Researcher: This site on a TfoX N-terminal domain-containing protein from Rhodobacterales mixes aspartates and glutamates with a few nonpolar side chains. A binder has to cover that surface even though carboxylates are costly to take out of water. Ours is a helical minibinder of 86 residues.

The target sequence is: MATDPGFLEFAHDLFAPLGPITTKRLFGGTGLYVGDAMFAAIINDIIYMKADGALIDAYQGEGSEPFSYGSKTGTRVIPGLTSLPEAALDDPEEALTWARKSLICAEETAARKRAKAR

The starting binder is: SDLEKLFTEEELEEQRELLKELVAEVRRGAKTEEEAIALQRIALRKIREFAERQYKSKERRRAARILLFRVFYREVYEIKQAIRAR

Here is the predicted structure of the unmutated complex.
């Protein structure tokens, strides 16, 4: 299922101040990257932000919910992809504040992957 | 999913009328892409406020925002394409 081009463009415009954003097709969605760091993904027209540790709790405190999908064995939840708070959709400064935190998280993940590949 | 099932026909008509008004506001007001982006953000806030005022349950608020989002982003994208073609 392809991401709606208007929604993708909205997300691009929202996060543009982070730096040059590139996209990659994911199974079921689109990943958003700065460099090799995937800081967000669009799945079913919802923006999901990369998070780990305390950042997951911070997002949850603002109403964010993790990406989940159904399977025959039950619901699978991906805590490290959690929705952008709804209030941030119409507040670009708030959206960028969250995105910078998620980018740090994504950059740390990318750095660990590079170090292990050596 | 059948998000429309959460609403009466009257409620769905109110959503459609809001959408028409918001799209018309962007179409009238946006001479540049930057203006279209700014007006889109204003319209998204109006959608959120509409849902919060009109519906009490979290489920219905979310459903209304999704239904309105689905059409609104496409309409604004087409407005921006028309600006680019000028």
């Amino acid at each position: 299922m392809a991401t709606d081009p208007g929604f993708l463009e909205f997300a691009h415009d929202l996060f543009a101040p982070l730096g040059p954003i590139t996209t990659k097709r994911l199974f079921g969605g689109t990943g958003l990257y700065v460099g090799d760091a995937m800081f967000a993904a669009i799945i079913n027209d919802i923006i999901y932000m990369k998070a780990d540790g305390a950042l997951i709790d911070a997002y949850q405190g603002e109403g964010s919910e993790p990406f989940s999908y159904g399977s025959k064995t039950g619901t699978r939840v991906i805590p490290g992809l959690t929705s952008l708070p709804e209030a941030a959709l119409d507040d670009p400064e708030e959206a960028l504040t969250w995105a910078r935190k998620s980018l740090i998280c994504a950059e740390e993940t990318a750095a660990r992957k590079r170090a292990k590949a050596r | 999913s059948d998000l429309e099932k959460l609403f009466t026909e009257e409620e769905l008509e109110e959503q459609r009328e809001l959408l028409k008004e918001l799209v018309a506001e962007v179409r009238r007001g946006a001479k540049t892409e930057e203006e279209a982006i700014a007006l889109q953000r204003i319209a998204l806030r109006k959608i959120r406020e509409f849902a919060e005022r009109q519906y009490k349950s979290k489920e219905r608020r979310r459903a209304a925002r999704i239904l309105l989002f689905r059409v609104f982003y496409r309409e604004v994208y087409e407005i921006k394409q028309a600006i680019r073609a000028r």

Modeller: None of these binders has been made or tested, so every structure and binding effect is a prediction.

Researcher: The first round puts R45D into the binder's third helix. Is it expected to increase affinity?

Modeller: No, a large decrease is expected. Binder Arg45 rests against target Asp90, and with aspartate there, the binder cannot be placed reliably on the target. Repulsion between neighbouring carboxylates is a plausible cause. The starting design remains the running best.

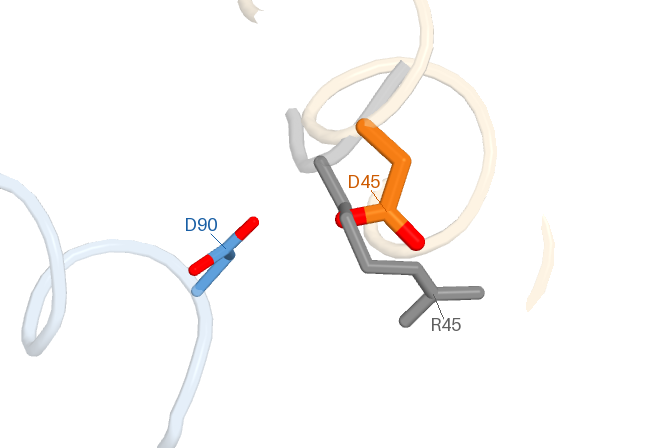
R45D beside target Asp90, with the old side chain in gray, the new one in orange and the target in blue. Here and below, any dashes link polar atoms that lie close in one sampled model; the discussion ignores those that don't recur across predictions.

Researcher: With R41K, one turn earlier on that helix, is binding tightened or loosened?

Modeller: Loosened, by the look of the prediction. Lysine keeps arginine's contact with target Pro92, but binder Ile37 loses touch with target Asp13. The charge is unchanged, so a small shift in how the helix sits may be responsible. Arginine stays.

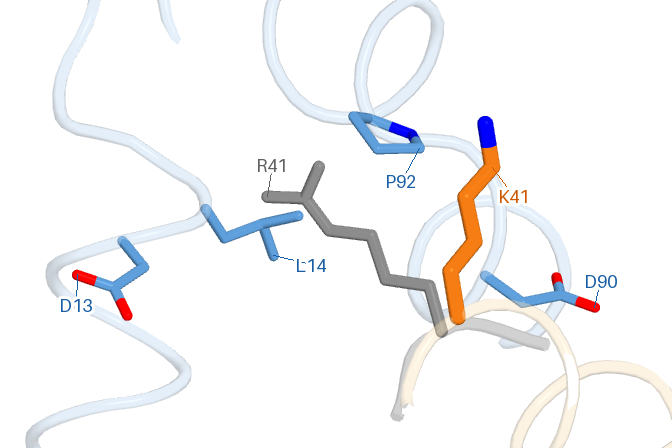
R41K with target Asp13, Leu14, Asp90 and Pro92.

Researcher: Does E11Q, in the binder's second helix, help or hurt?

Modeller: Neither, as modelled. Glutamate and its neutral counterpart glutamine both lack any lasting contact with the target here. Binder Tyr73 picks up a contact with target Asp45, to no evident benefit, and the substitution is not kept.

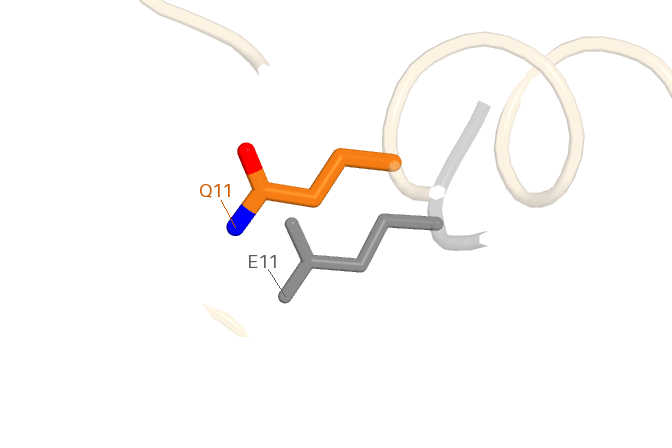
E11Q, with no target residue near enough to be drawn.

Researcher: Can you tell me whether F69R, in the fourth helix, improves or worsens binding?

Modeller: It improves predicted binding greatly. The phenylalanine has no steady partner on the target, whereas arginine forms a salt bridge with target Glu86 and lies against target Leu89. Binder Arg48 also reaches Glu86 and binder Arg70 pairs with target Asp45, although binder Arg62 gives up its bridge to Glu86. Arginine probably suits this mixed patch because it carries a positive tip on a hydrocarbon stem. This becomes the running best.

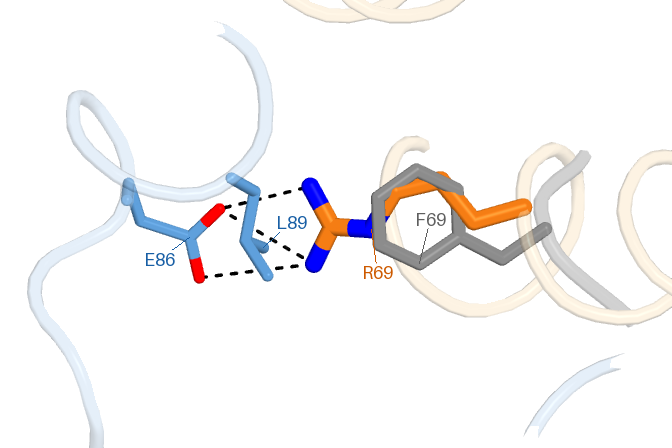
F69R with target Glu86 and Leu89.

Researcher: How would you describe the impact of adding Q40R in the third helix?

Modeller: Positive, according to the prediction. Glutamine only grazes target Phe10. Arginine settles against both Phe10 and target Asp13 and forms a salt bridge with the latter, so reach and charge both seem useful. Binder Arg41 gains a contact with target Asp90, while binder Glu33 comes near the like charge of target Glu9, a possible cost. The running best now carries F69R+Q40R.

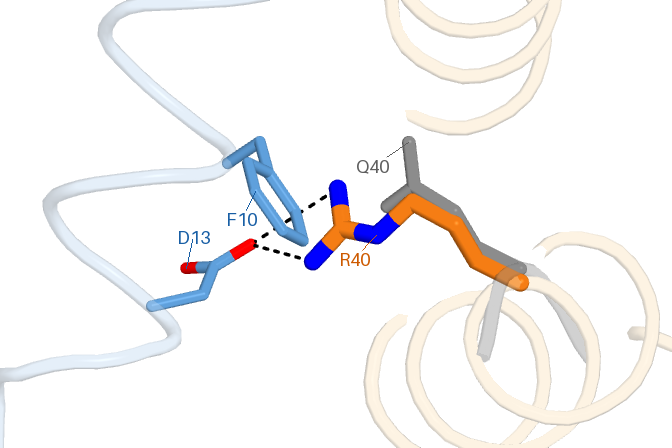
Q40R with target Phe10 and Asp13.

Researcher: Is Y73F, in the fourth helix, expected to increase affinity?

Modeller: Yes, an increase is expected. Either ring sits against target Gly6, Phe7 and Phe10, so the contacts alone do not explain it. Perhaps removing the hydroxyl avoids the cost of burying a polar group in nonpolar surroundings. The running best becomes F69R+Q40R+Y73F.

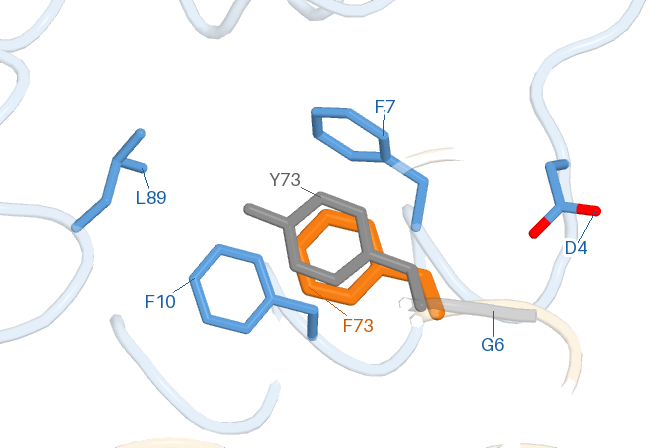
Y73F with target Asp4, Gly6, Phe7, Phe10 and Leu89.

Researcher: Back on the third helix, does R45K tighten or loosen binding?

Modeller: Seemingly neither, in the prediction. In the running best, binder Arg45 touches target Asp90, forms a salt bridge with it and hydrogen bonds to its backbone. Lysine stays in touch but makes neither polar interaction, which suggests that they add little overall. Arginine is retained.

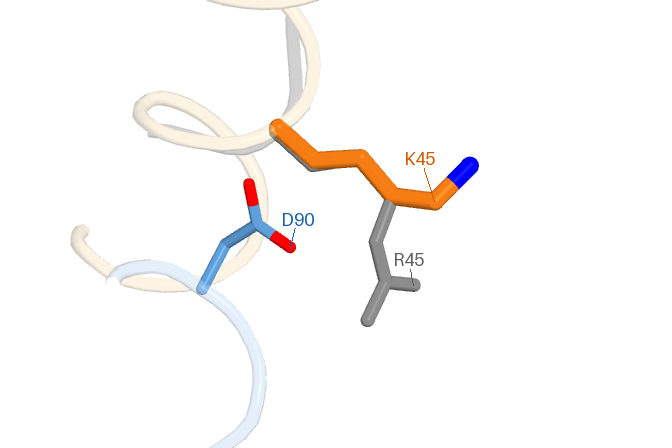
R45K beside target Asp90.

Researcher: Does R74N, in the fourth helix, help or hurt?

Modeller: Neither, as computed. Binder Arg74 now only brushes target Asp4, and asparagine instead makes a hydrogen bond to the backbone of target Gly6. A new hydrogen bond often just replaces one to water, which may be the case here. The running best is unchanged.

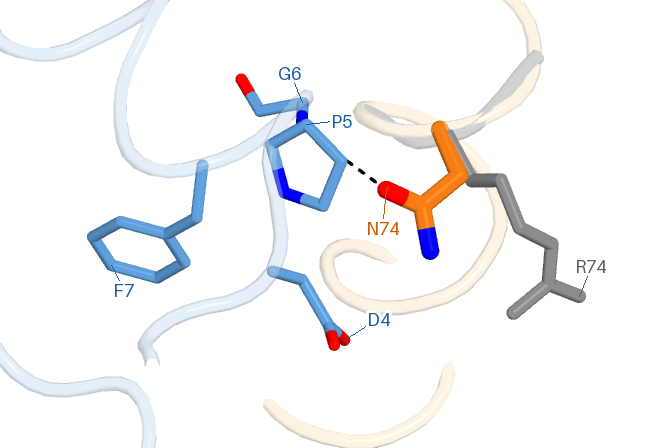
R74N with target Asp4, Pro5, Gly6 and Phe7.

Researcher: Can you tell me whether R48Y, in the third helix, improves or worsens binding?

Modeller: It worsens predicted binding. Binder Arg48 lies along target Glu86 and Ala87 and pairs with target Asp90, while tyrosine scarcely reaches Glu86. Binder Arg45 also stops packing against Asp90, though binder Arg70 gains packing against target Asp45. A rigid, neutral ring appears to be a poor match for this acidic stretch, and it is dropped.

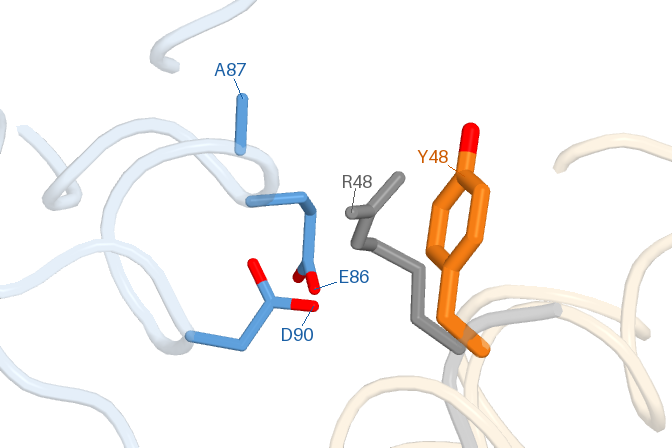
R48Y with target Glu86, Ala87 and Asp90.

Researcher: How would you describe the impact of R40K, on the same helix?

Modeller: Strongly negative, by the prediction. Binder Arg40 covers target Phe10 and pairs with target Asp13, but lysine leaves both for a salt bridge with target Glu9. Two other bridges go as well, from binder Lys80 to Asp13 and from binder Arg84 to Glu9. Positive charge alone seems insufficient: arginine's longer reach and flat guanidinium group may keep this whole network in register. Arg40 stays.

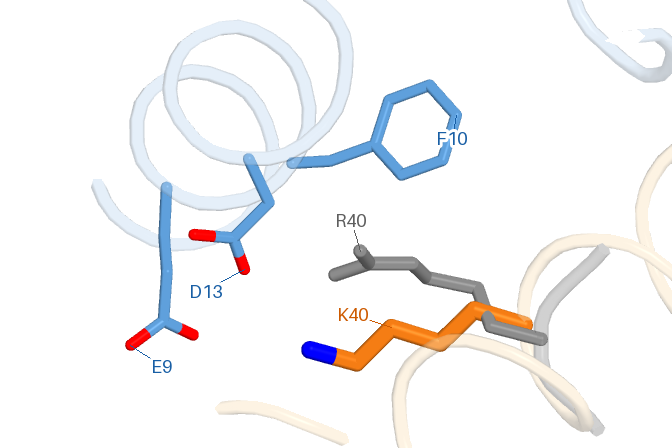
R40K with target Glu9, Phe10 and Asp13.

Researcher: Is R62L, in the fourth helix, expected to increase affinity?

Modeller: No, little change is expected. Binder Arg62 has already lost its salt bridge and only skims target Ile46. Leucine rests on target Glu86, while binder Arg48 loses its contact there and binder Arg45 gains a backbone hydrogen bond to target Asp90. These exchanges may cancel out, and leucine is not carried forward.

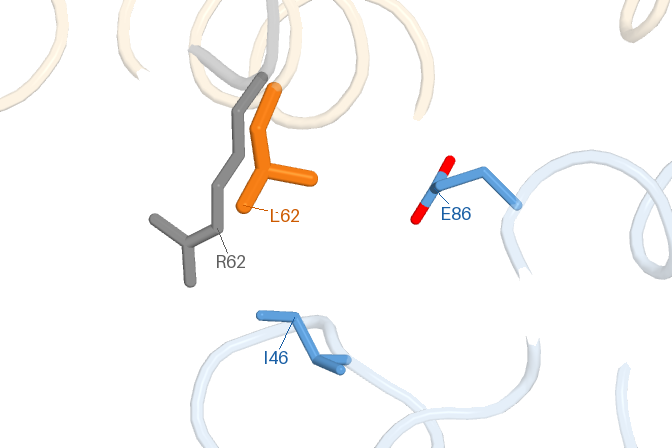
R62L with target Ile46 and Glu86.

Researcher: With K80N, farther along that helix, is binding tightened or loosened?

Modeller: Loosened, going by the model. Binder Lys80 leans on target Glu9 and forms salt bridges with both Glu9 and target Asp13. The shorter, neutral asparagine offers only a hydrogen bond to Glu9, and binder Ile37 slips away from Asp13. Serving both acids probably takes a long, positive side chain, and lysine remains.

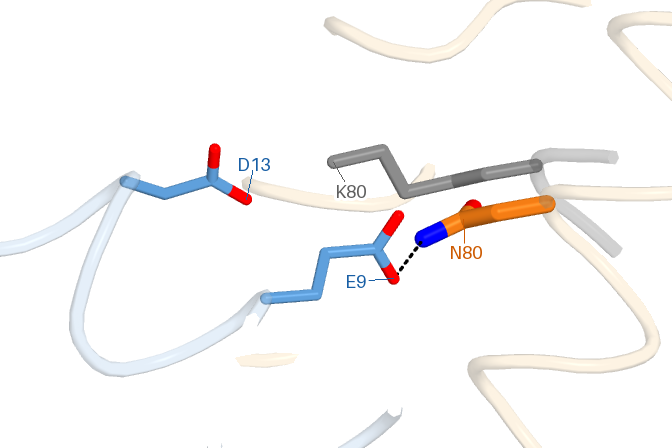
K80N with target Glu9 and Asp13.

Researcher: Does I42E, in the third helix, help or hurt?

Modeller: Neither, in this round's prediction. Although that helix lines the interface, position 42 makes no persistent target contact with either side chain. This is probably why an added negative charge is tolerated. The running best keeps isoleucine.

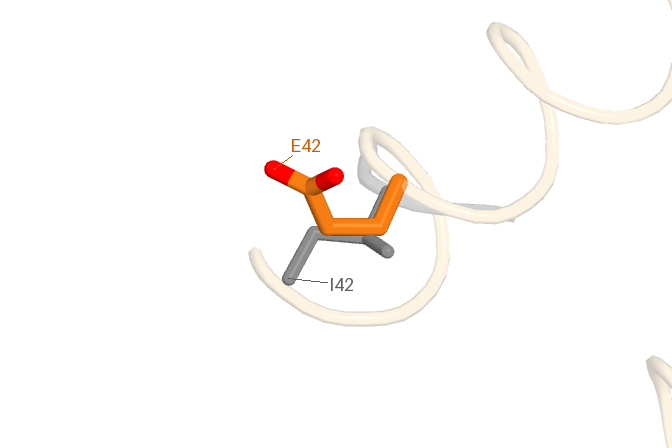
I42E, with no target residue within drawing range.

Researcher: R41K comes up again, now on the third helix of F69R+Q40R+Y73F. Does it improve or worsen binding?

Modeller: Neither; the prediction looks neutral. Arginine and lysine both touch target Asp90 and Pro92, and this time binder Ile37 keeps its contact. The intervening substitutions may hold the helix more steadily, so a result in one background need not transfer to another. Arginine is kept.

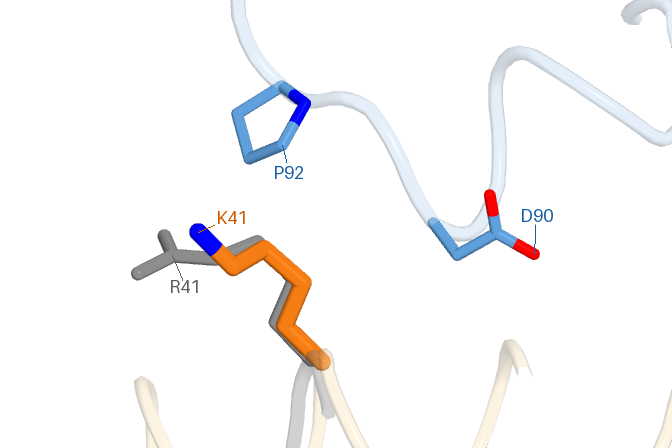
R41K with target Asp90 and Pro92.

Researcher: How would you describe the impact of L44F, one turn along?

Modeller: Very negative, as modelled. Binder Leu44 fits against target Phe10, whereas phenylalanine makes only glancing contact with target Phe10, Leu89 and Asp90. Binder Ile37 and Arg40 both lose their packing against target Asp13, and binder Arg48 loses target Ala87. The bulkier ring may prop the third helix away from the surface. Leucine stays.

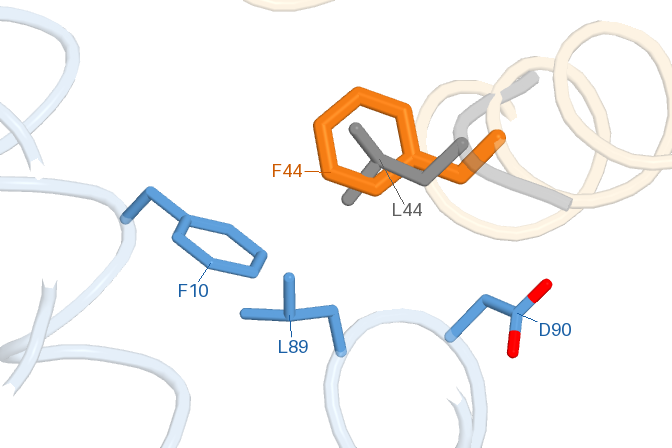
L44F with target Phe10, Leu89 and Asp90.

Researcher: Is R69F, which restores the original residue in the fourth helix, expected to increase affinity?

Modeller: No, a decrease is expected. Phenylalanine does meet target Leu89 now, but arginine's salt bridge with target Glu86 is gone, and binder Ile37 and Arg40 no longer nestle against target Asp13. Together with the earlier round at this position, that suggests the charge pair matters more than the nonpolar contact. Arg69 is retained.

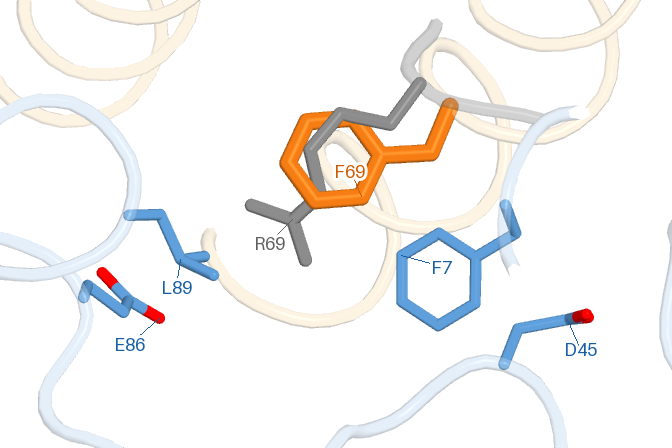
R69F with target Phe7, Asp45, Glu86 and Leu89.

Researcher: With R45G, in the third helix, is binding tightened or loosened?

Modeller: Seemingly neither, as computed. Arginine's side-chain contacts with target Asp90 vanish, leaving glycine with a backbone hydrogen bond to it, and binder Arg48 parts from target Ala87. Since lysine and glycine are both tolerated, the earlier aspartate result probably reflects added negative charge more than lost arginine, although the background differs. The running best stands.

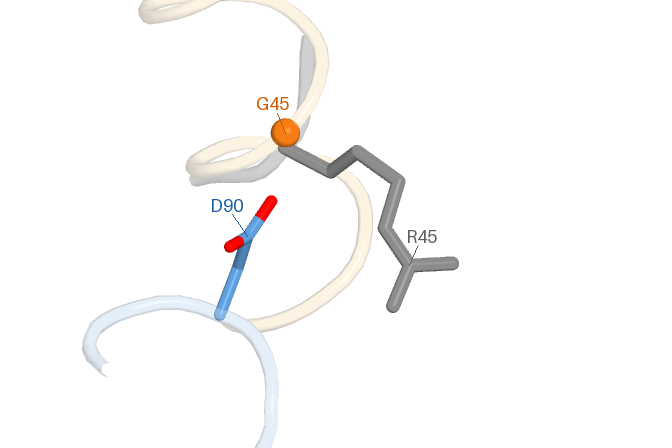
R45G beside target Asp90.

Researcher: Which design comes out best overall?

Modeller: The one carrying Q40R+F69R+Y73F. It is predicted to bind far better than the start, with a confidently modelled interface.

Its sequence is: SDLEKLFTEEELEEQRELLKELVAEVRRGAKTEEEAIALRRIALRKIREFAERQYKSKERRRAARILLRRVFFREVYEIKQAIRAR

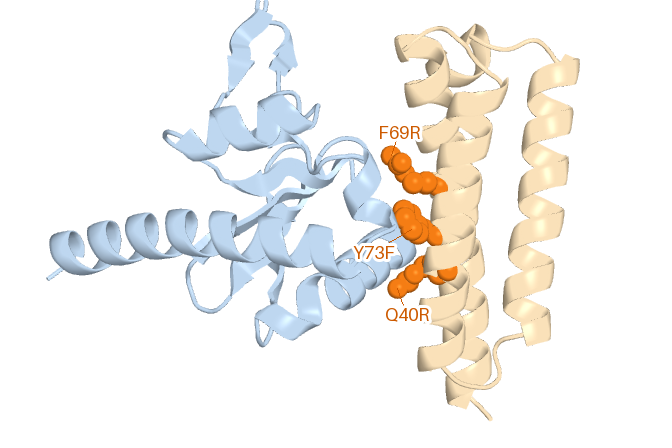
The whole final complex, with the target in pale blue, the binder in pale orange and binder Arg40, Arg69 and Phe73 as orange spheres.

Researcher: So what does this target want from a binder?

Modeller: The predictions favor a snug nonpolar centre surrounded by well-placed positive charges. In the centre, binder Leu44 and Phe73 cover target Phe10, with Phe73 extending over target Gly6 and Phe7. Leucine is preferred to phenylalanine at 44, and phenylalanine to tyrosine at 73.

Around them, the predictions favor binder Arg40 for target Phe10 and Asp13, binder Arg48 for target Asp90, binder Arg69 for target Glu86, and binder Lys80 for target Glu9 and Asp13. The binder's Ile37 and Tyr77 add packing, and its Lys58, Arg65, Arg70 and Arg84 add salt bridges, but no substitution probes their worth. Binder positions 11, 42, 62 and 74 tolerate the alternatives tried, as does 41 in the later background.

On the binder, the predictions argue against an acid at 45, an aromatic ring at 44, lysine in place of arginine at 40, and giving up the positive side chains at 48, 69 and 80.